# Nanobody variants against bacterial dephospho-CoA kinase

Target, bacterial dephospho-CoA kinase: MILIALTGGIGSGKSRAAAILEEFGAHSISADRLARETLERGEDGYNEVVAFFGDEILSEGQIDRQKLAKIVFNDAEALEKLESITHPLVRNKFISETRTLPENAVVVYEIPLLAESISRQKQLDFDHVIVLESNTELRIARLVERGMSAKDAQLRIATQHSDEQRKKIATHLINNEGTLEELMSELSAWWKTFISPDFAK

Starting nanobody, numbered sequentially rather than by an antibody scheme: EVKLVESGGGLVQPGGSLRLSCAASGFTVSMHLMGWYRQTPGKQRDLVADINVFGEYNYGDSVKGRFTISRDNTKNTVYLQMNSLKPEDTAVYYCARRRRVDGETYYYWGQGTQVTVSS

Folding the sequences together gives this model.
């Protein structure tokens, strides 16, 4: 199994890159999806989070992610507690999901905050770390096009690690400042260099 | 509208051969990962073979060396050549295209075609 981390700052185009890699034969797994699953009713994450934060975070018996996000937005201690509950559970769901895949699978793990959480991810041994890069103006434009205010986009970019910190964890940097065809071309070249020799083992 | 239509299934004796076809419409098969899957009653669908946009392919261990995936871009069709068929190859065979929507992976499935290997 080849394990690839796919990361980059908000608005860098991770979802588009993951979709392209899936057309090459990769199996993409989203850390955000796994995190949502840990908080579903009947899951250990639901029980532990509700026990700590109280019933006020619920809507119709389900964890309301917007209510929870508001509580942790400017409260570092609350965010740290939430992450201490969810990160081990997300890791376990990822490992369990990969066990359902063929032994020769190429797995892309989408981790939006890998640089910010590298110490919490020590148990995952990635063969490759792809960091998507895009200039700040383009990232803001993409977030605004998706319905975010320009002010909110700037704030979210500012709260993430710098590009220099992301470069430290990268095995491969891929620029996503051009067309879809240019991104596909860069990912194609990368795949043919590092994955195609080991594909179909 | 995306459609996948499988054909070529049937009854065959052990050691025989079949060629399955998957005619696609609503998209270009050479631009996507295309695969053949099979399902026996009470079990999940298992990958038989896939072919990516580069023409690189992968096979399940039980069919390697016996089955060949290919495509004809002029007919927008994917094939599965099945040789040296065994009773354990008996299943419904499905053609599929994977797609990614909102961070989730989904499949477009065909209707399936029955392959029965029996003496």
């Amino acid at each position: 199994m080849i394990l690839i981390a796919l990361t980059g700052g908000i608005g860098s185009g991770k979802s588009r890159a993951a979709a392209i890699l899936e057309e090459f034969g990769a199996h993409s797994i989203s850390a955000d999806r796994l995190a949502r699953e840990t908080l579903e009713r009947g899951e250990d994450g639901y029980n532990e989070v509700v026990a700590f934060f109280g019933d006020e975070i619920l809507s119709e018996g389900q964890i309301d992610r917007q209510k929870l996000a508001k509580i942790v937005f400017n409260d570092a201690e609350a965010l740290e507690k939430l992450e201490s509950i969810t990160h081990p559970l997300v890791r376990n769901k990822f490992i369990s999901e990969t066990r359902t895949l063929p032994e020769n699978a190429v797995v892309v793990y989408e981790i939006p905050l890998l640089a910010e959480s590298i110490s919490r991810q020590k148990q995952l041994d990635f063969d490759h770390v792809i960091v998507l890069e895009s200039n700040t103006e383009l990232r803001i434009a993409r977030l605004v096009e998706r319905g975010m205010s320009a002010k909110d986009a700037q704030l979210r970019i500012a709260t993430q690690h710098s590009d220099e910190q992301r470069k430290k964890i990268a095995t491969h940097l891929i620029n996503n400042e051009g067309t879809l065809e240019e991104l596909m071309s860069e990912l194609s070249a990368w795949w043919k260099t590092f994955i195609s020799p080991d594909f179909a083992k | 509208e995306v459609k996948l239509v499988e054909s070529g299934g049937g009854l065959v004796q052990p050691g025989g051969s079949l060629r399955l076809s998957c005619a696609a419409s609503g998209f270009t098969v050479s631009m996507h990962l295309m695969g053949w899957y099979r399902q026996t009653p009470g079990k999940q669908r298992d990958l038989v073979a896939d072919i990516n946009v580069f023409g690189e392919y992968n096979y399940g261990d039980s069919v390697k060396g016996r089955f060949t995936i290919s495509r004809d871009n002029t007919k927008n069709t994917v094939y599965l050549q099945m040789n040296s068929l065994k009773p354990e190859d008996t299943a419904v065979y499905y053609c599929a295209r994977r797609r990614r929507v909102d961070g989730e992976t989904y499949y477009y499935w065909g209707q399936g075609t029955q392959v029965t290997v029996s003496s």

Every structure and outcome here comes from prediction, not from measurement.

## CDR2 and CDR3 around target residues 24 to 27

The first variant changes phenylalanine 54 to asparagine in the binder's CDR2, and it ranks far worse than the starting design, which serves as the template. In the template, Phe54 rests against target Phe24, Ser188, Trp191 and Lys192. The variant cannot be placed reliably on the target, but a small polar amide is probably a poor substitute for a ring in this partly aromatic patch. Phe54 stays.

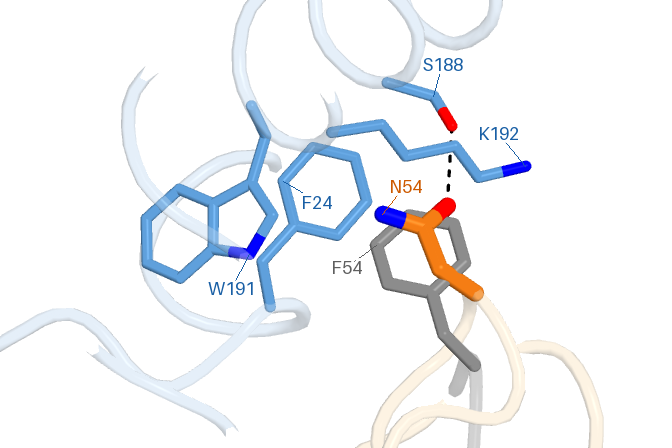
Phenylalanine 54 to asparagine, with the old side chain in gray, the new one in orange, and target Phe24, Ser188, Trp191 and Lys192 in blue. Dashes in these pictures mark polar contacts in a single prediction; the text goes by what most predictions agree on, which may be fewer bonds.

Mutating arginine 98 to alanine, in CDR3, is computed to be unfavorable. Binder Arg98 hydrogen bonds to target His27 and to the backbone of Gly25 and Ala26. Alanine has neither the reach nor the donor groups for those bonds, which likely explains the loss, although the variant yields no dependable pose to inspect. The mutation is dropped.

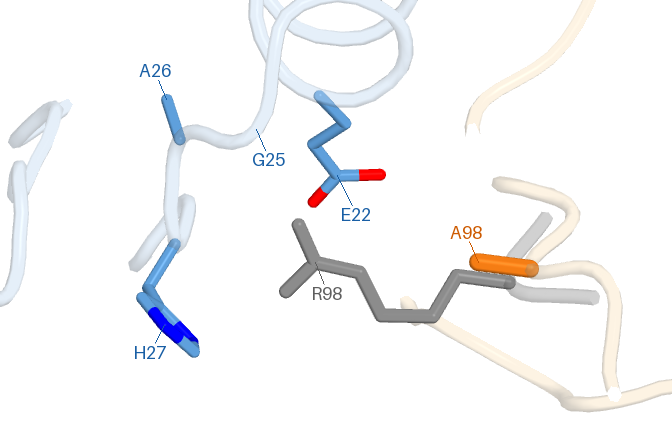
Arginine 98 to alanine, beside target Glu22, Gly25, Ala26 and His27.

A variant combining phenylalanine 54 to glutamate with asparagine 58 to tryptophan, both in CDR2, ranks far worse. It gives up the ring that meets target Phe24 and Trp191, along with the amide that hydrogen bonds to target Asn104, and its own placement is uncertain. Burying a charge at 54 could be costly, as could the bulk of tryptophan at 58, but the effects cannot be separated. Neither mutation is kept.

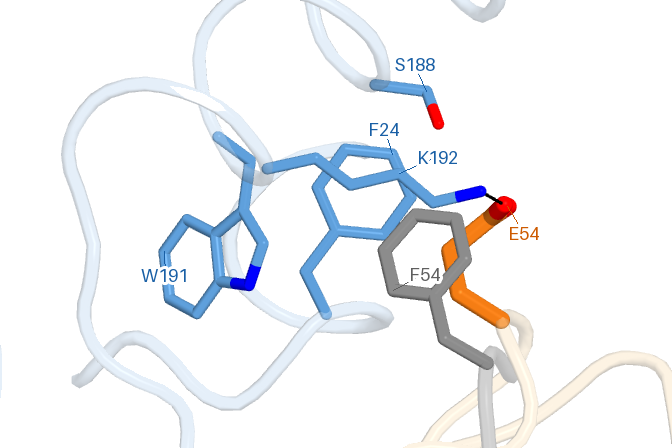
Phenylalanine 54 to glutamate, among target Phe24, Ser188, Trp191 and Lys192.

With asparagine 52 to methionine in CDR2, the nanobody is predicted to bind much more weakly. Binder Asn52 lies against target Phe24 and hydrogen bonds to its backbone. No trustworthy complex emerges for the variant, so the explanation is an inference: methionine is longer and lacks the amide that pairs with the target's main chain. The template retains Asn52.

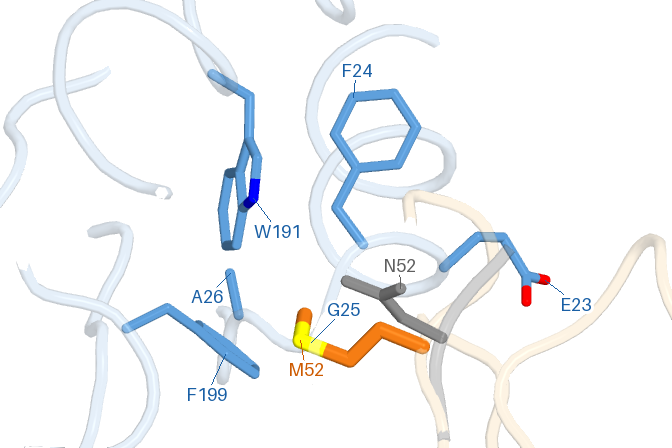
Asparagine 52 to methionine, laid onto the template's pose near target Glu23, Phe24, Gly25, Trp191 and Phe199.

Glutamate 56 to leucine in CDR2, together with arginine 98 to leucine in CDR3, is computed to be strongly unfavorable. Binder Glu56 hydrogen bonds to target Trp191 and Ser196 and touches Phe199, while binder Arg98 bonds to target residues 25 to 27. Leucine side chains can make none of these bonds, and the modelled binder finds no convincing position. Either loss may dominate, and the template is unchanged.

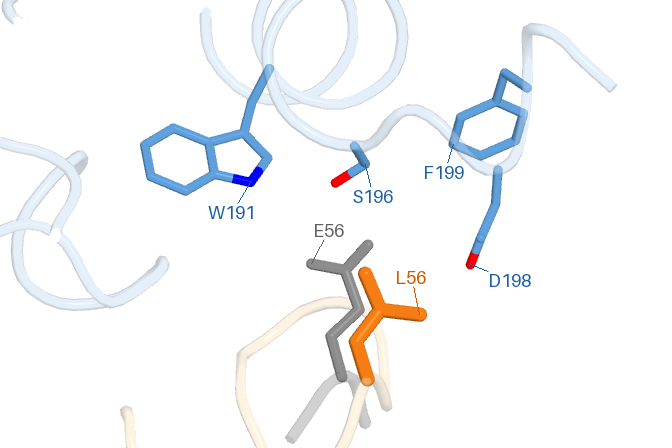
Glutamate 56 to leucine, with target Trp191, Ser196, Asp198 and Phe199.

Changing phenylalanine 54 to tryptophan and tyrosine 57 to phenylalanine gives a variant that ranks far worse. Of these CDR2 residues, Tyr57 only grazes target Phe199 and Ala200, whereas Phe54 is well seated against target Phe24 and Trp191. That suggests the larger indole does not fit at 54, but paired mutations and an unresolved pose leave the cause open. Both are set aside.

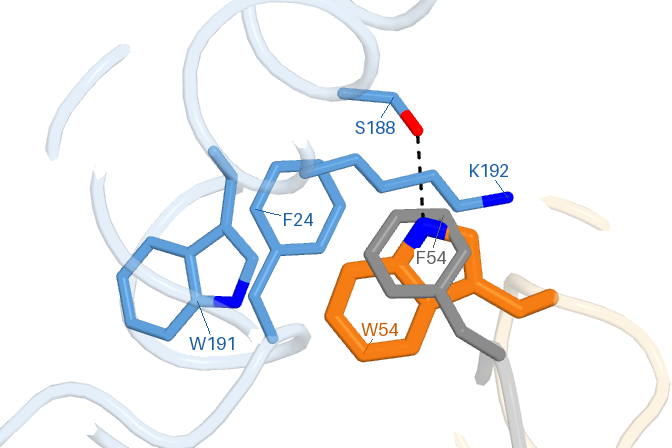
Phenylalanine 54 to tryptophan, next to target Phe24, Ser188, Trp191 and Lys192.

## Binder positions 100 and 58 and their surroundings

Arginine 100 to isoleucine, in CDR3, ranks worse. Binder Arg100 runs along the target helix at Ala18, Ala19 and Glu22, forms salt bridges with Glu22 and Glu110, and hydrogen bonds to Ser28. Isoleucine still touches target Ala19, Glu22 and Ser28 but makes no polar bonds there, the likely cost.

Nearby, binder Arg98 gains a salt bridge to target Glu22 as binder Thr105 loses its hydrogen bond to that residue. Target Arg33 trades a salt bridge with binder Glu104 for a hydrogen bond to the backbone of binder Gly103. The variant is not carried forward.

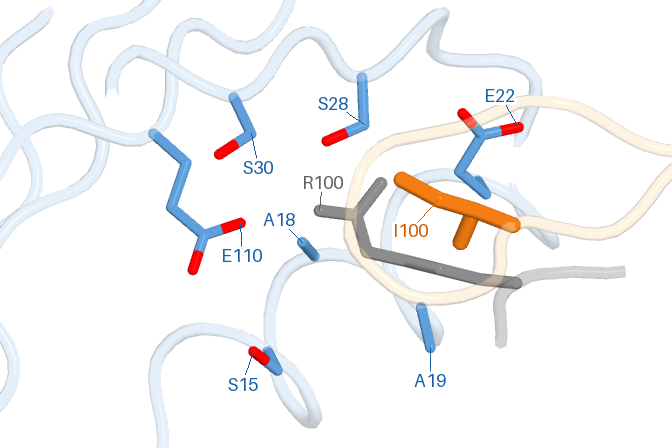
Arginine 100 to isoleucine, with target Ala18, Ala19, Glu22, Ser28 and Glu110.

The CDR2 mutation asparagine 58 to leucine is computed to be favorable. In place of a hydrogen bond to target Asn104, Leu58 nestles among target Pro102, Asn104, Ala105 and Phe199. The binder's framework joins in: Leu47 and Asp61 meet target Pro102, and Asp61 hydrogen bonds to the backbone of target Glu103. Binder His32 loses its hydrogen bond and packing with target Glu23, and binder Glu104 its packing against target Arg33. Covering the nonpolar parts of the target loop appears to outweigh these losses. This variant becomes the template.

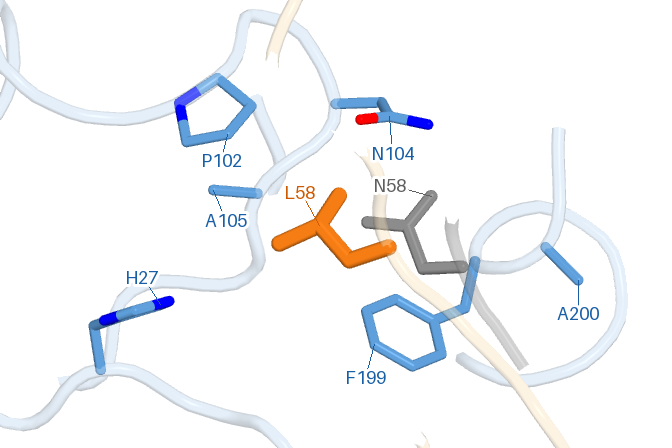
Asparagine 58 to leucine, near target Pro102, Asn104, Ala105 and Phe199.

A variant with histidine 32 to arginine in CDR1 and arginine 100 to tyrosine in CDR3 is predicted to bind more tightly. Binder residue 32 only brushes target Glu23, before and after. Tyr100 covers target Ala18, Ala19, Glu22 and Ser28 as the arginine does, gives up a bond to the Ser28 backbone, and replaces the salt bridge to Glu110 with a hydrogen bond. Target Arg33 also gains a hydrogen bond to the backbone of binder Gly103 and packing from binder Glu104.

The contacts point toward tyrosine, which offers a broad face and a polar tip, but neither mutation is tested alone. Both enter the template.

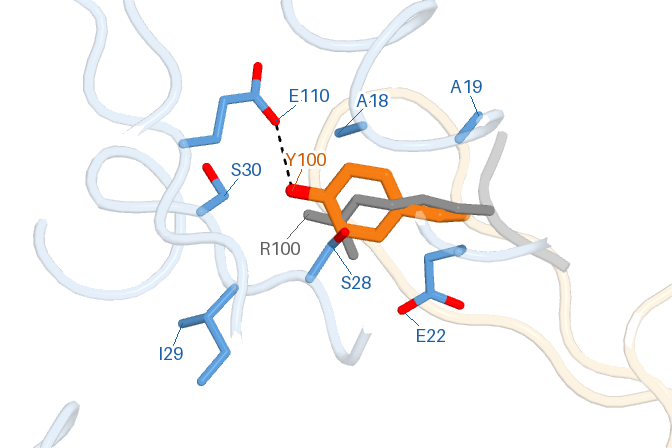
Arginine 100 to tyrosine, beside target Ala18, Ala19, Glu22, Ser28 and Glu110.

Tyrosine 100 to threonine ranks far worse than this template. The short Thr100 touches and hydrogen bonds to target Glu22 but no longer reaches Ala18, Ala19, Ser28 or Glu110. A nearby polar bond apparently cannot replace a side chain that spans the site, so Tyr100 remains.

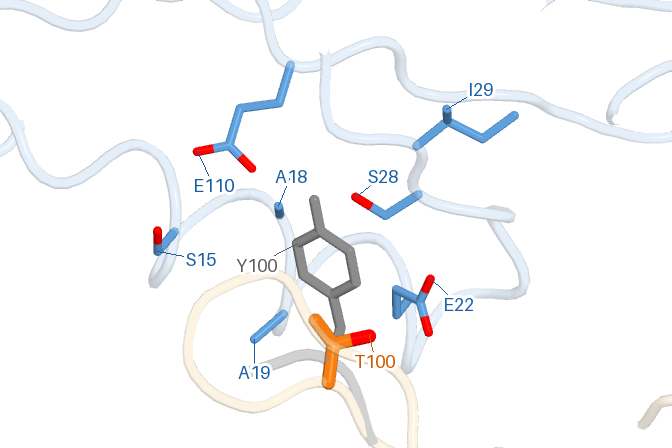
Tyrosine 100 to threonine, shown with target Ala18, Ala19, Glu22, Ser28 and Glu110.

## The rim and center of the interface

Changing valine 101 to glutamate in CDR3 is computed to be favorable. Val101 has no persistent contact with the target, and Glu101 only skims target Ser15, while the backbone of binder Asp102 gains a hydrogen bond to that serine. The side chain's own contacts do not explain the gain, though it may favor a loop shape that brings the neighboring backbone into reach. Glu101 joins the template.

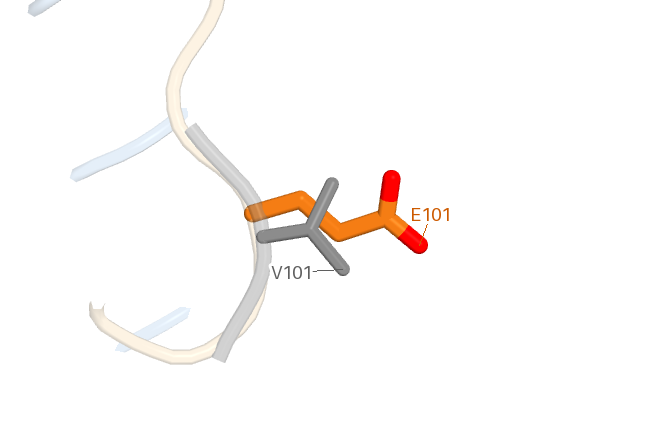
Valine 101 to glutamate, with no target residue near enough to be drawn.

Asparagine 52 to phenylalanine plus arginine 98 to isoleucine ranks far worse. Binder Phe52 leans on target Gly25 and Phe199 instead of bonding to the Phe24 backbone. Ile98 makes no lasting contact, whereas the template's Arg98 lies against target His27, forms a salt bridge with Glu22 and bonds to the Ala26 backbone. The binder shifts: its Leu33 loses a backbone hydrogen bond to target Glu23 and its packing against Glu23 and Gly25, and its Tyr100 picks up target residues 25 to 27. The original polar side chains plausibly hold the binder in register, and both stay.

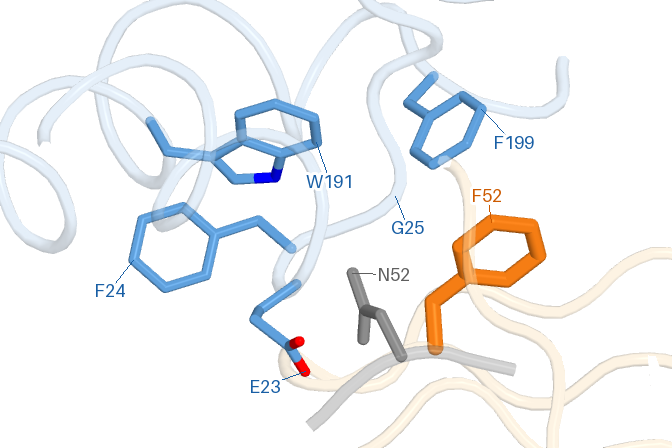
Asparagine 52 to phenylalanine, among target Glu23, Phe24, Gly25, Trp191 and Phe199.

With tyrosine 100 to leucine, the binder is predicted to bind more weakly. Leu100 preserves the packing against target Ala18, Ala19, Glu22 and Ser28 but cannot hydrogen bond to Glu110. Packing also lapses between binder Arg98 and target Glu22 and His27, and between binder Asp61 and target Glu103. Read alongside isoleucine and threonine, this suggests that position 100 benefits from both surface coverage and a donor that reaches target Glu110. The template keeps tyrosine.

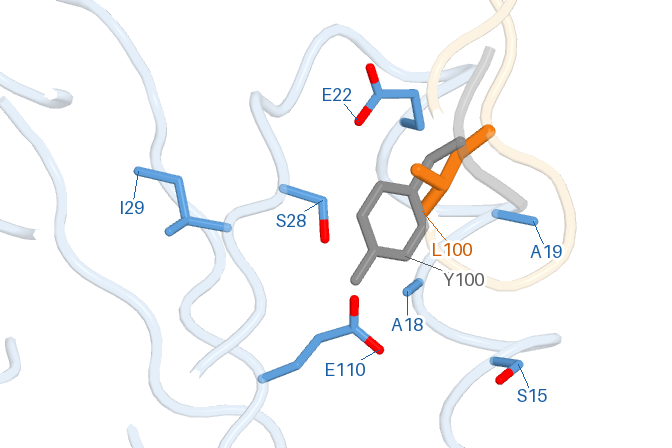
Tyrosine 100 to leucine, near target Ala18, Ala19, Glu22, Ser28 and Glu110.

Tyrosine 57 to methionine in CDR2, paired with arginine 99 to lysine in CDR3, leaves the ranking essentially unchanged. Binder Tyr57 rests on target Lys201 in this template, while Met57 scarcely reaches target Ala200. Either residue at 99 makes only glancing contact with target Glu22 and Glu23. Binder Arg98 gains hydrogen bonds to target His27 and the Gly25 backbone without a net benefit. Both mutated positions seem peripheral, and the template stands.

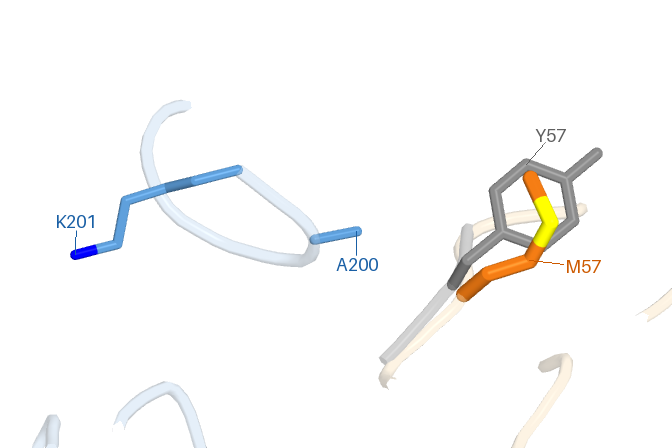
Tyrosine 57 to methionine, beside target Ala200 and Lys201.

The combination of leucine 58 to histidine and arginine 98 to aspartate is computed to be highly unfavorable. It removes the leucine that covers target Pro102, Asn104 and Ala105, and puts a negative charge where arginine pairs with target Glu22. Charge repulsion and poorer nonpolar packing are both plausible, but the predicted arrangement is too uncertain to show either. Neither mutation is retained.

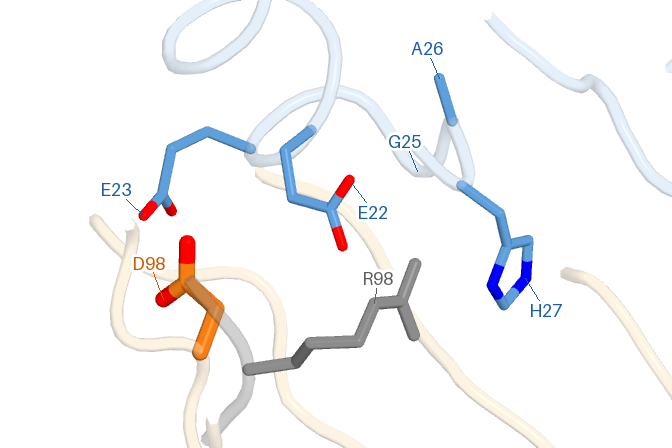
Arginine 98 to aspartate, laid onto the template's pose with target Glu22, Glu23, Gly25, Ala26 and His27.

Leucine 58 to isoleucine ranks about level with the template. Ile58 keeps contact with target Asn104 and Ala105 but not Pro102, and binder Arg98 adds a hydrogen bond to the target Gly25 backbone. The site appears to accept either branched aliphatic shape. Leu58 stays.

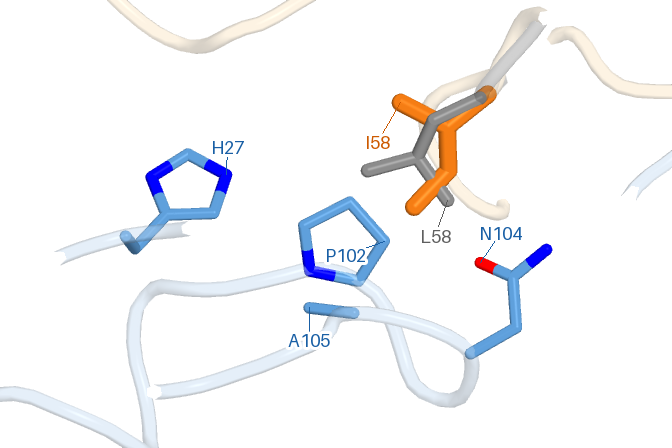
Leucine 58 to isoleucine, with target His27, Pro102, Asn104 and Ala105.

## The whole interface

The best design carries histidine 32 to arginine, asparagine 58 to leucine, arginine 100 to tyrosine and valine 101 to glutamate. It ranks far better than the start, and its interface is predicted with confidence.

Its sequence: EVKLVESGGGLVQPGGSLRLSCAASGFTVSMRLMGWYRQTPGKQRDLVADINVFGEYLYGDSVKGRFTISRDNTKNTVYLQMNSLKPEDTAVYYCARRRYEDGETYYYWGQGTQVTVSS

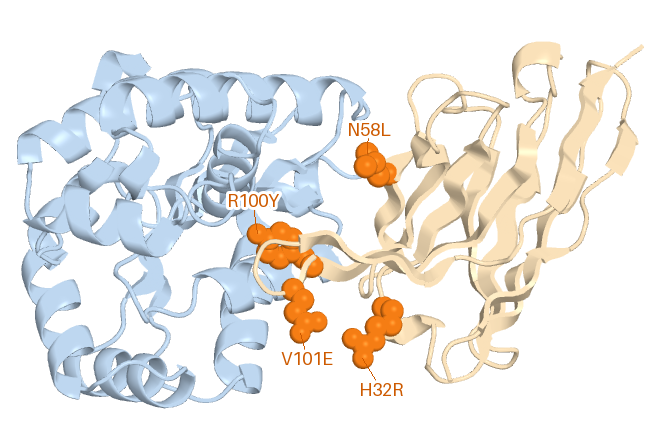
The final complex, with the target in pale blue, the binder in pale orange, and side chains that differ from the start as orange spheres.

The predictions favor a binder that hydrogen bonds to the target's backbone around Phe24 to Ala26, using a short amide at binder position 52 and a long, positive arginine at 98 that also pairs with target Glu22. Binder Leu33 and Val53 line the same stretch, though neither is varied. Beside them, phenylalanine is the preferred residue at 54, against target Phe24 and Trp191. Binder Glu56 supplies hydrogen bonds to target Trp191 and Ser196, although its contribution is never isolated.

On the flanks, the predictions favor leucine or isoleucine at 58, against the target loop around Asn104, and a long side chain with a donor tip, such as tyrosine, at 100, covering target Ala18 and Ala19 while reaching Glu110. Glutamate is preferred to valine at binder position 101, perhaps indirectly, while 57 and 99 tolerate the substitutions tried.

The changes to avoid, by these predictions, are a small polar residue at 54, a larger nonpolar one at 52, loss of arginine at 98, and a short or purely aliphatic side chain at 100. Glutamate or tryptophan at 54, leucine at 56 and aromatic rings at 58 are also suspect, but they appear only in paired mutations.